The target is a tetratricopeptide repeat protein from Bacillaceae: MNIRDLPFNMSYRFNEQLREVPINPHQMKQGIIYLKKRALEEEDECAAAKTYGHIGVYERILGELTSSERHLLLAIYLYDRHADTIGEFLNTIRLGHTYHWQEQWDKANETFQLLIEQLKADEDLHIYEDFVYQYYGKCLLDQRVVSRAHHYFQRALEIRLKKGDKELIESTNSCIRLCLNKLKHS

The starting binder is a nanobody, numbered sequentially along its chain: QVQLVESGGRLVQTGGSLRLSCAASGDIFSRRVFGWFRQAPGKEREFVAAILHRGSFAYYADSVAGRFTISRDNAKNTVALQMNSLKPEDTAIYYCAAWVRKSKNNVSEYWGQGTQVTVSS

Predicted starting complex, target first:
């Protein structure tokens, strides 16, 4: 499923806490309903898992955190059953981010620590290494563990500079600026 | 070859609790997903719960979420299903299943023989 082909505005912006805020929440809700119908019609379990992963992300952005967690766990389960390690990994990152927004700090921290361990063991997962560091950094920042958050954002920035993606670089720079401001007040 | 043996199924009253256990033996590899499924008379086998090979992540069917808890003891190669607030609709043969990774891209599926759970009104 190509998200860009949805007949709904699924876009968002970042607020001052660097969290996604939907530009049109009503259209995003309609888009989620559409995606749920497509996932139920999908006979390929890994294709359905991909769609459930997207549903989980948008549900988190809308603040529907219990439903986000549930759909992300479903996606991970389906990928895990089929030995799709990359799909499993990506959606585990998303799940850690949902635990973060739920303020389930122990679950979020354990999830990101597991992901970091997996990176050491499997080079195929490095495509998402900067996302692990970025999201763990945001989680630590909201826990007021600012020096460690700054460390992970610097690691993400190093990777993103090599990738050359301007939007990702600016996203990480915004996180670093927020960390530096908070460190001045400690 | 992997063998799965369920235990703990019995008759309980509505509102009661029951714990099922599944013991895995044989050529168990380190990366495995365990699940519980159930089949009521005249119905298709349906998903109940799964525990993923990594961490303690678990996924539940809507009909049991909040009432059932799946857990795993990796040292003993066992999986448990704690069933609370039981309803007559939970009456079924409960099957343990495992998806065992033999290699990075090769998964084998195994099933137990089942254990009967009967919930009376």
């Amino acid at each position: 499923m190509n998200i860009r082909d949805l007949p709904f505005n699924m876009s968002y912006r970042f607020n001052e806490q660097l969290r996604e805020v939907p530009i049109n929440p009503h259209q995003m809700k309609q888009g989620i309903i559409y995606l749920k119908k497509r996932a139920l019609e999908e006979e390929d379990e890994c294709a359905a898992a991909k769609t459930y992963g997207h549903i989980g992300v948008y549900e988190r952005i809308l603040g529907e955190l219990t439903s986000s967690e549930r759909h992300l766990l479903l996606a991970i389960y389906l990928y895990d059953r089929h030995a799709d390690t990359i799909g499993e990994f990506l959606n585990t990152i998303r799940l850690g981010h949902t635990y973060h927004w739920q303020e389930q700090w122990d679950k979020a921290n354990e999830t990101f620590q597991l992901l970091i361990e997996q990176l050491k063991a499997d080079e195929d997962l490095h495509i998402y290494e900067d996302f692990v560091y970025q999201y763990y950094g945001k989680c630590l920042l909201d826990q007021r563990v600012v020096s460690r958050a700054h460390h992970y954002f610097q690691r993400a920035l190093e990777i993103r500079l090599k990738k050359g993606d301007k939007e990702l670089i600016e996203s990480t720079n915004s996180c670093i600026r927020l960390c530096l401001n908070k460190l001045k007040h400690s | 070859q992997v063998q799965l043996v369920e235990s703990g199924g019995r008759l309980v009253q509505t509102g009661g609790s029951l714990r099922l256990s599944c013991a895995a033996s044989g050529d168990i590899f380190s990366r495995r997903v365990f699940g519980w499924f159930r089949q009521a008379p005249g119905k298709e086998r349906e998903f109940v719960a799964a525990i993923l090979h990594r961490g303690s992540f678990a996924y539940y069917a809507d009909s049991v979420a909040g009432r059932f808890t799946i857990s795993r003891d990796n040292a003993k190669n066992t999986v448990a299903l704690q069933m609370n607030s039981l309803k007559p609709e939970d009456t079924a043969i409960y099957y343990c299943a495992a998806w065992v990774r033999k290699s990075k891209n090769n998964v084998s599926e195994y099933w137990g023989q089942g254990t009967q759970v009967t919930v009376s009104s």

All structures and binding effects described here are model predictions, not experimental findings.

Trial 1 makes H53R+R54P+F57R in the binder's CDR2. H53 hydrogen-bonds to target D80, R54 forms a salt bridge with target E88, and F57 rests against target L73, T92 and L95. Computed binding goes down sharply, and the variant has no reliable placement on the target. Proline removes a positive charge and constrains the loop, while arginine at 57 brings a charge to a largely nonpolar patch. Either could hurt, but the three mutations cannot be judged separately.

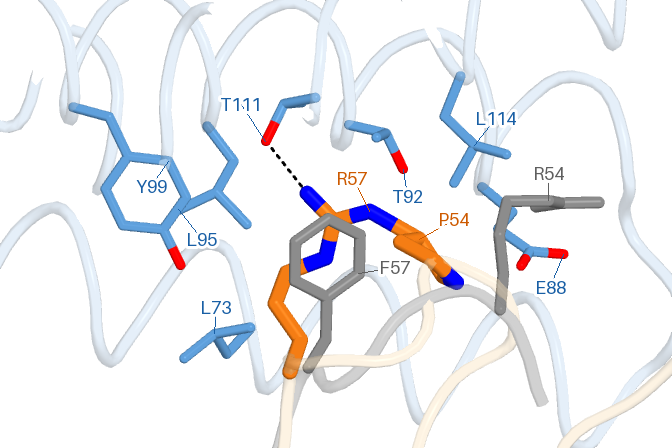
Binder F57R and R54P near target L73, E88, T92 and L95, with old side chains in gray, new ones in orange and target residues in blue. Here and below, any dashes link polar atoms that lie close in one sampled model; the text goes by what most predictions agree on, which may be fewer bonds.

Trial 2 applies I28V+H53G+A58T to the starting design. Binder I28 has no stable contact, A58 grazes target L73, and H53 both packs against and hydrogen-bonds to target D80. The variant ranks lower. G53 hardly reaches D80, and binder R54 leaves target Q118, although binder R32 gains a salt bridge to target E88. Losing the hold on D80 is a plausible cause, though the other mutations may contribute.

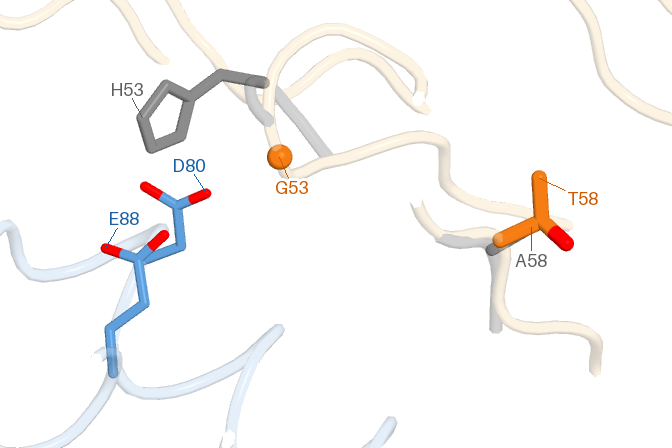
Binder H53G and A58T, with target D80 and E88.

Trial 3 combines H53N+G55M+W99E. Besides H53 and its bond to target D80, this changes binder G55, which brushes target L114, and W99 in CDR3, which lies against target R81. The predicted effect is strongly negative, and no convincing complex forms. Replacing a large ring with a negative charge near the acidic D80 could be costly, as could crowding at position 55.

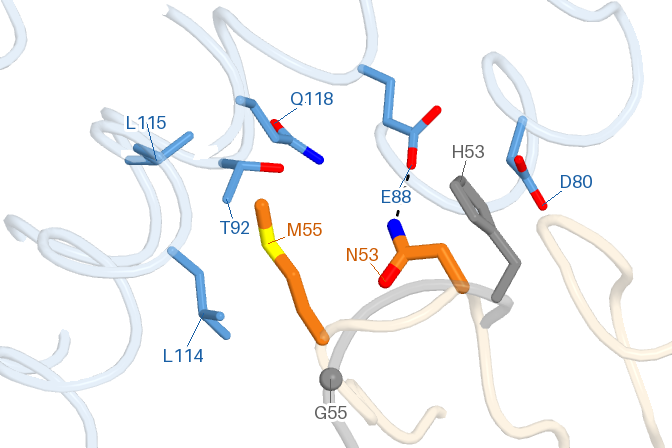
Binder G55M and H53N, with target residues including D80, E88 and L114.

Trial 4 is V33N, in CDR1, where the binder's valine sits against target Y77 and D80. It underperforms badly in silico. There is no trustworthy pose to inspect, but one possibility is that asparagine's amide fits this spot poorly and cannot replace the hydrogen bonds it makes with water.

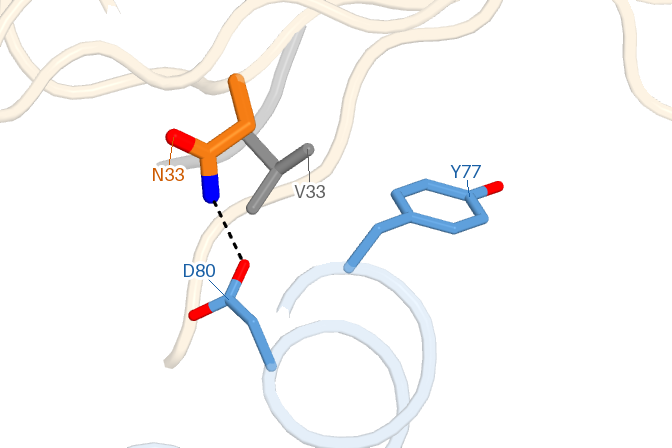
Binder V33N beside target Y77 and D80.

Trial 5 makes F29T, at a CDR1 position with no lasting contact with the target. Computed binding goes up, and this variant replaces the starting design as the template, the best design so far. The threonine makes no lasting contact either, so the interface does not explain the gain.

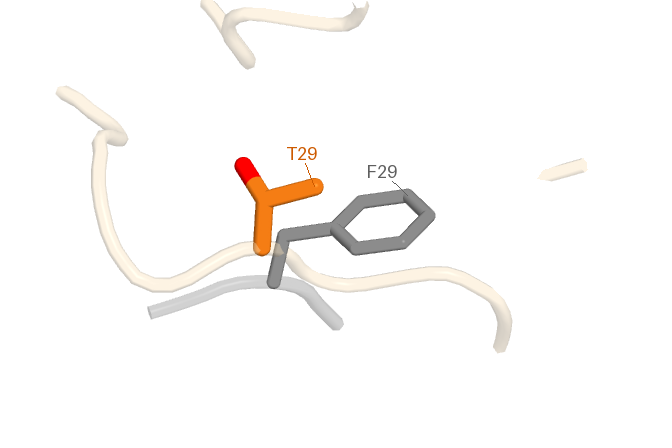
Binder F29T, with no target residue near enough to draw.

Trial 6 tries V33S, again replacing the valine that lies against target Y77 and D80. It ranks higher, and S33 joins T29 in the template. The serine hydrogen-bonds to D80, and binder E109 picks up a salt bridge with target R81. A small hydroxyl seems to meet the aspartate at a distance and angle that the longer asparagine may be unable to match.

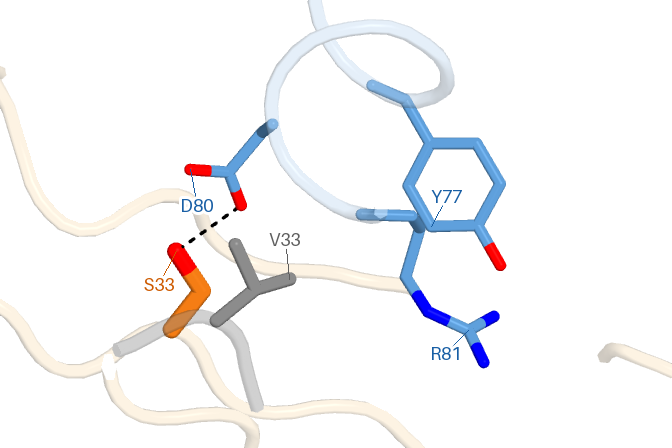
Binder V33S with target Y77, D80 and R81.

In trial 7, S33P replaces the serine that now hydrogen-bonds to target D80. Computed binding drops steeply. Proline touches target D80 and R81 but cannot donate a hydrogen bond, and binder R101 loses its links to target D80, T85 and E88. The missing donor and a more constrained backbone may together unsettle this part of the interface.

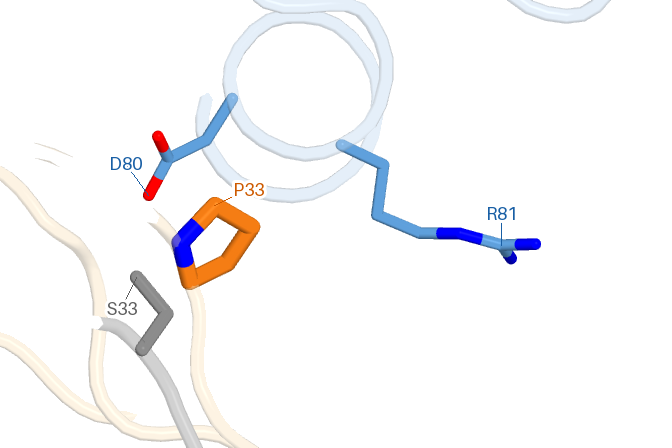
Binder S33P next to target D80 and R81.

Trial 8 changes all three CDRs with R32H+A58T+N106E. Binder R32 has no consistent partner, while A58 and N106 only skim target L73 and A83, respectively. The predicted effect is positive, and all three mutations enter the template. The new residues remain peripheral: H32 has no stable contact, T58 skims L73, and E106 brushes target H82 and A83. Elsewhere, binder R54 settles against target F89 and T92, while binder R101 gives up its bonds to target D80, T85 and E88. The benefit may come from this rearrangement, but no single mutation can be credited.

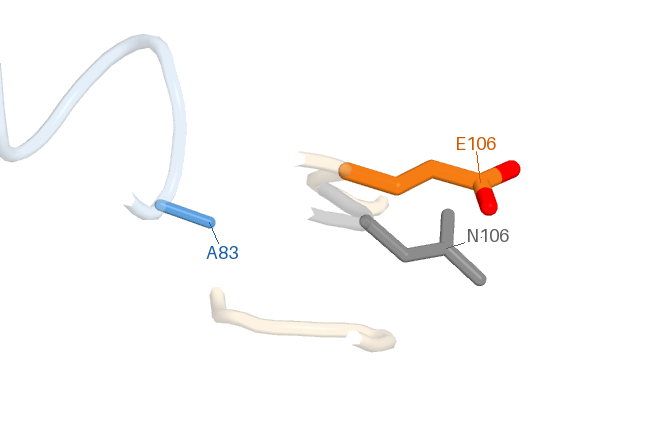
Binder N106E beside target A83.

Trial 9 is H53K, at a histidine that now hydrogen-bonds to target D80 and E88. Computed binding is essentially unchanged, so the template keeps H53. Lysine forms salt bridges with both acids, but neighboring binder R54 loses its own bridge to E88 and its contact with target F89. The adjacent positive charges may compete for E88, cancelling any gain.

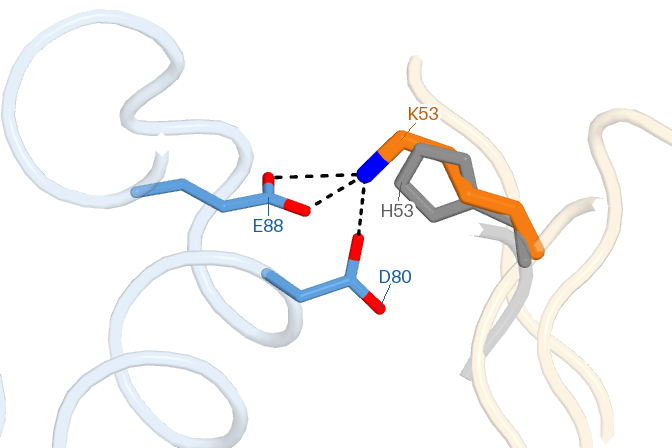
Binder H53K with target D80 and E88.

Trial 10 makes W99Y. In the current template, this tryptophan lies against target Y77, D80 and R81 and hydrogen-bonds to D80. The variant ranks far lower. Tyrosine keeps only the R81 contact, and binder H53 loses its bond to D80. Binder R101 regains its earlier polar links, evidently without making up the difference. An aromatic ring alone appears insufficient here.

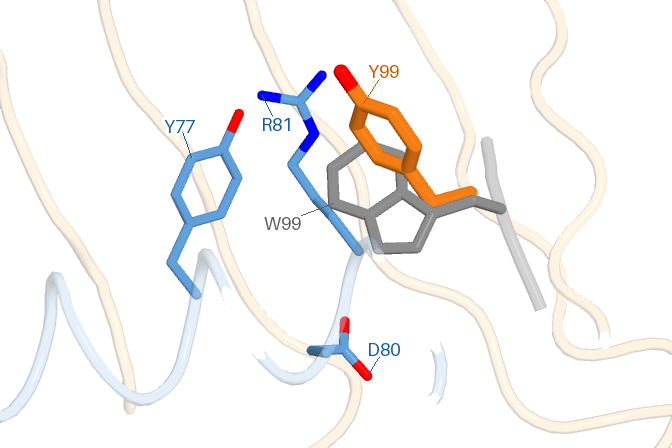
Binder W99Y against target Y77, D80 and R81.

Trial 11, W99H, replaces the same tryptophan on target Y77, D80 and R81. The predicted effect is large and negative. Histidine only grazes R81, binder H53 again lets go of D80, and binder R54 loses its salt bridge to target E88. Histidine can offer a ring NH and tyrosine a sizable ring, so the two results suggest that this site needs tryptophan's combination of a broad surface and a well-placed donor.

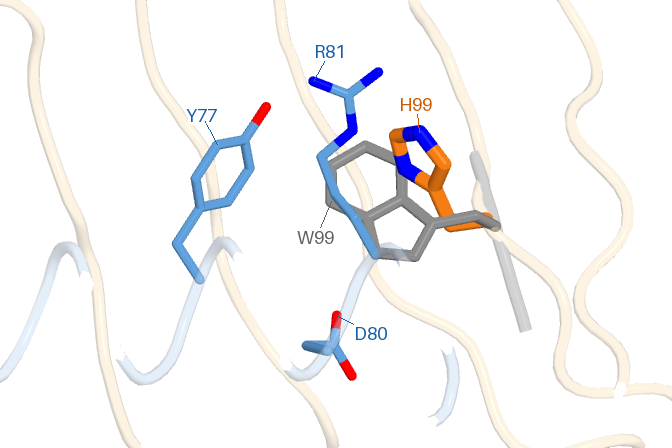
Binder W99H against target Y77, D80 and R81.

Trial 12 turns to Y59L in CDR2, where the tyrosine lies along target R70, L73, L74 and Y77. It ranks about level with the template and is not kept. Leucine retains all of these contacts except R70, and the backbone of binder Y60 loses its hydrogen bond to that arginine. Covering the nonpolar patch seems to matter more than having a ring or a hydroxyl.

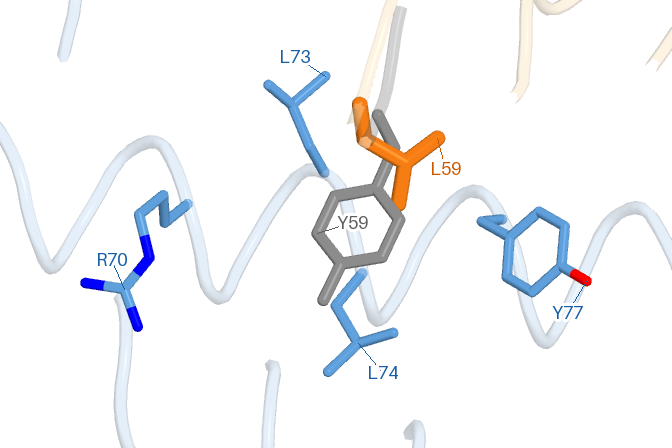
Binder Y59L with target R70, L73, L74 and Y77.

Trial 13 tests Y59M at the same tyrosine, over target R70, L73, L74 and Y77. Computed binding holds steady, and Y59 stays. Methionine reaches L73 and Y77, while nearby contacts shuffle: binder F57 gains target L114, and binder R54 loses target F89 and T92. A flexible hydrophobic chain is apparently another adequate substitute.

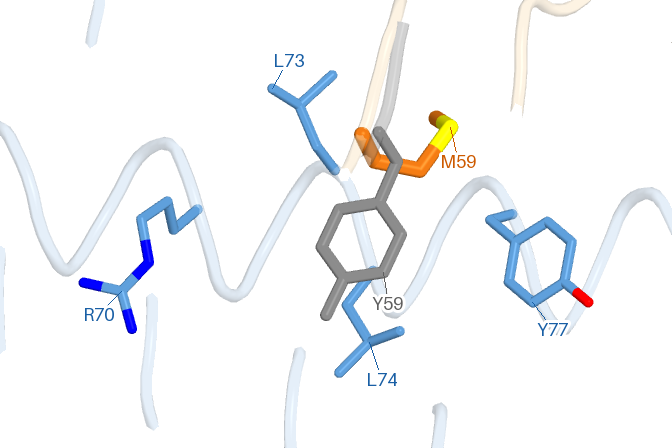
Binder Y59M with target R70, L73, L74 and Y77.

Trial 14 introduces S33R in place of the serine bonded to target D80. This variant underperforms the template in silico. Arginine makes salt bridges with target D80 and E88, but binder L52 comes away from target I76 and Y77, and binder H53 loses its bond to D80. The charge suits these acids, yet accommodating the long side chain probably costs more than the new bridges return.

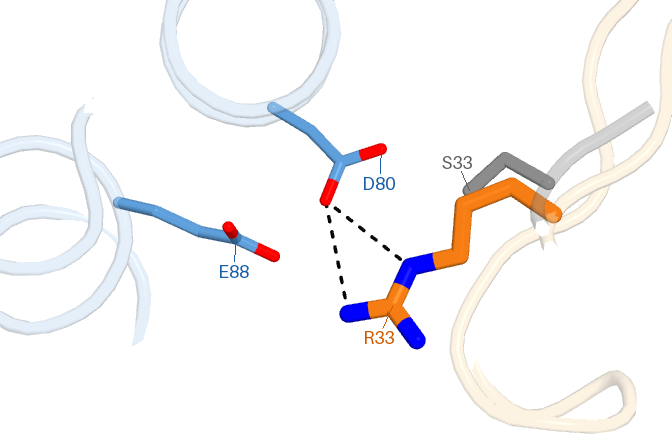
Binder S33R near target D80 and E88.

Trial 15 is E106A, at a CDR3 glutamate in only glancing contact with target H82 and A83. The predicted effect is neutral, and the template retains E106. Alanine makes the same faint contacts. This suggests that the negative charge is dispensable and was probably not the source of the gain in trial 8.

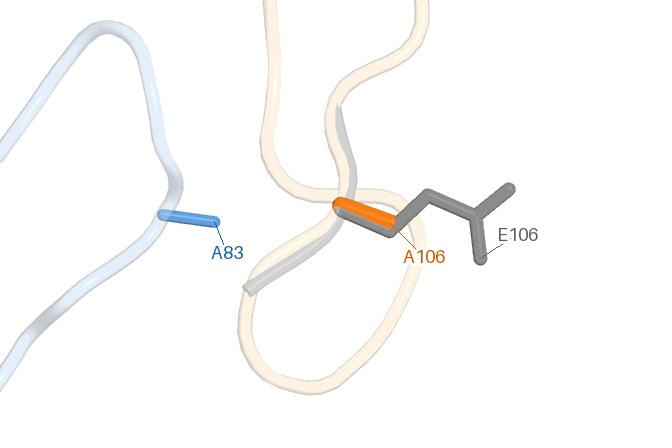
Binder E106A beside target A83.

Trial 16 makes Y59K, replacing the tyrosine that covers target R70, L73, L74 and Y77. Computed binding falls a long way, with no dependable pose for the complex. Since leucine and methionine are tolerated, charge is the likely problem: lysine would put a positive group on a nonpolar patch, close to the positive R70.

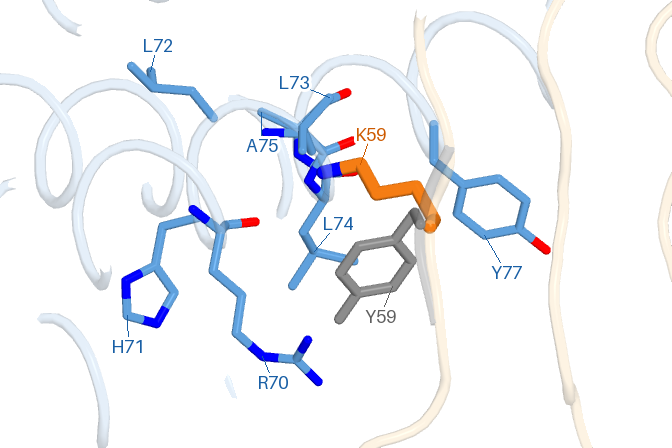
Binder Y59K laid onto the earlier design's pose, with target residues including R70, L73, L74 and Y77.

Trial 17 combines S33L+H53I+F57V. Binder S33 hydrogen-bonds to target D80, H53 bonds to target D80 and E88, and F57 sits on target L73, T92 and L95. The variant ranks much lower and cannot be placed with confidence. Nonpolar residues at 33 and 53 would deprive the acids of side-chain partners, and valine would cover less surface than phenylalanine, though each mutation's share of the loss is unknown.

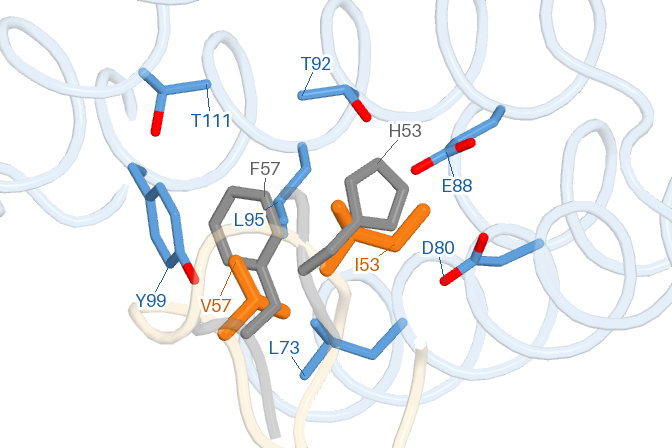
Binder F57V and H53I, with target residues including L73, D80, E88, T92 and L95.

Trial 18 tries E109N, at the CDR3 glutamate that forms a salt bridge with target R81. It performs about the same in silico, leaving the template unchanged. Asparagine hydrogen-bonds to R81, and binder V107 also comes into contact with that arginine. A neutral polar partner with some extra packing seems able to stand in for the charge pair.

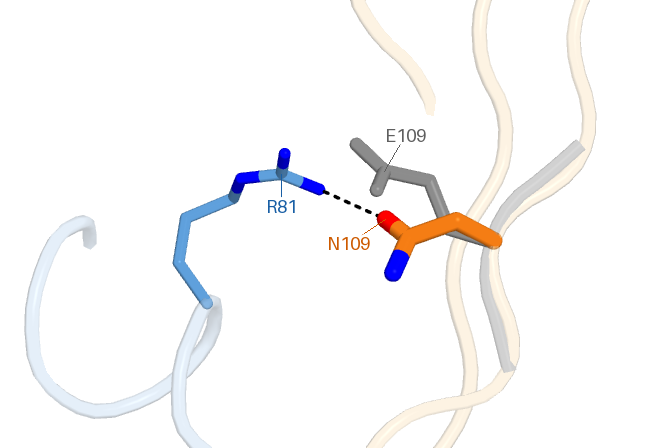
Binder E109N with target R81.

The best design overall is the template from trial 8, which carries F29T+R32H+V33S+A58T+N106E. It ranks far higher than the starting design in computed binding, and its interface is predicted with confidence.

Its sequence is: QVQLVESGGRLVQTGGSLRLSCAASGDITSRHSFGWFRQAPGKEREFVAAILHRGSFTYYADSVAGRFTISRDNAKNTVALQMNSLKPEDTAIYYCAAWVRKSKNEVSEYWGQGTQVTVSS

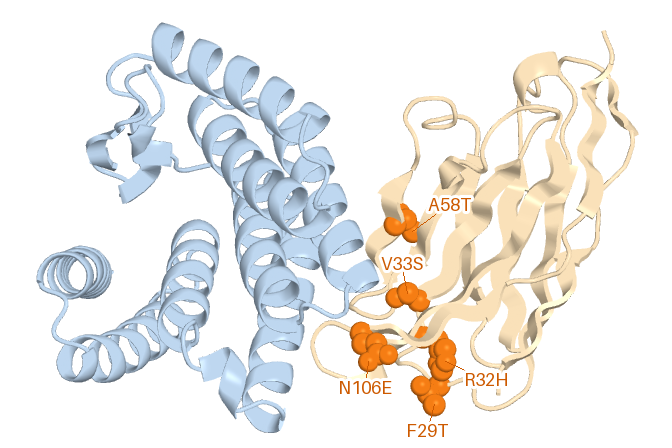
The whole final complex, with the target in pale blue, the binder in pale orange and the side chains that differ from the start as orange spheres.

The predictions favor a binder that surrounds target D80 with well-fitted hydrogen-bond donors, here S33, H53 and W99. Position 33 does best with serine and accepts valine, whereas asparagine, proline and arginine all lower computed binding. Position 53 takes histidine or lysine, either of which also reaches target E88. Position 99 favors tryptophan strongly over the smaller rings tried.

Beside this polar center, the predictions favor hydrophobic cover for target L73, L74, I76, Y77 and L95, supplied by binder F47, A50, L52, F57 and Y59. Tyrosine, leucine and methionine serve about equally at 59. Binder R54 pairs with target E88 and lies along the neighboring helical surface. Both it and F57 look worth keeping, although they were changed only alongside other residues. Toward the edge there is more freedom, with glutamate or alanine at binder position 106, and glutamate or asparagine at 109 facing target R81.

The changes to avoid, by these predictions, are a positive charge at binder position 59, a smaller ring at 99, and proline or a long side chain at 33, even one that adds salt bridges.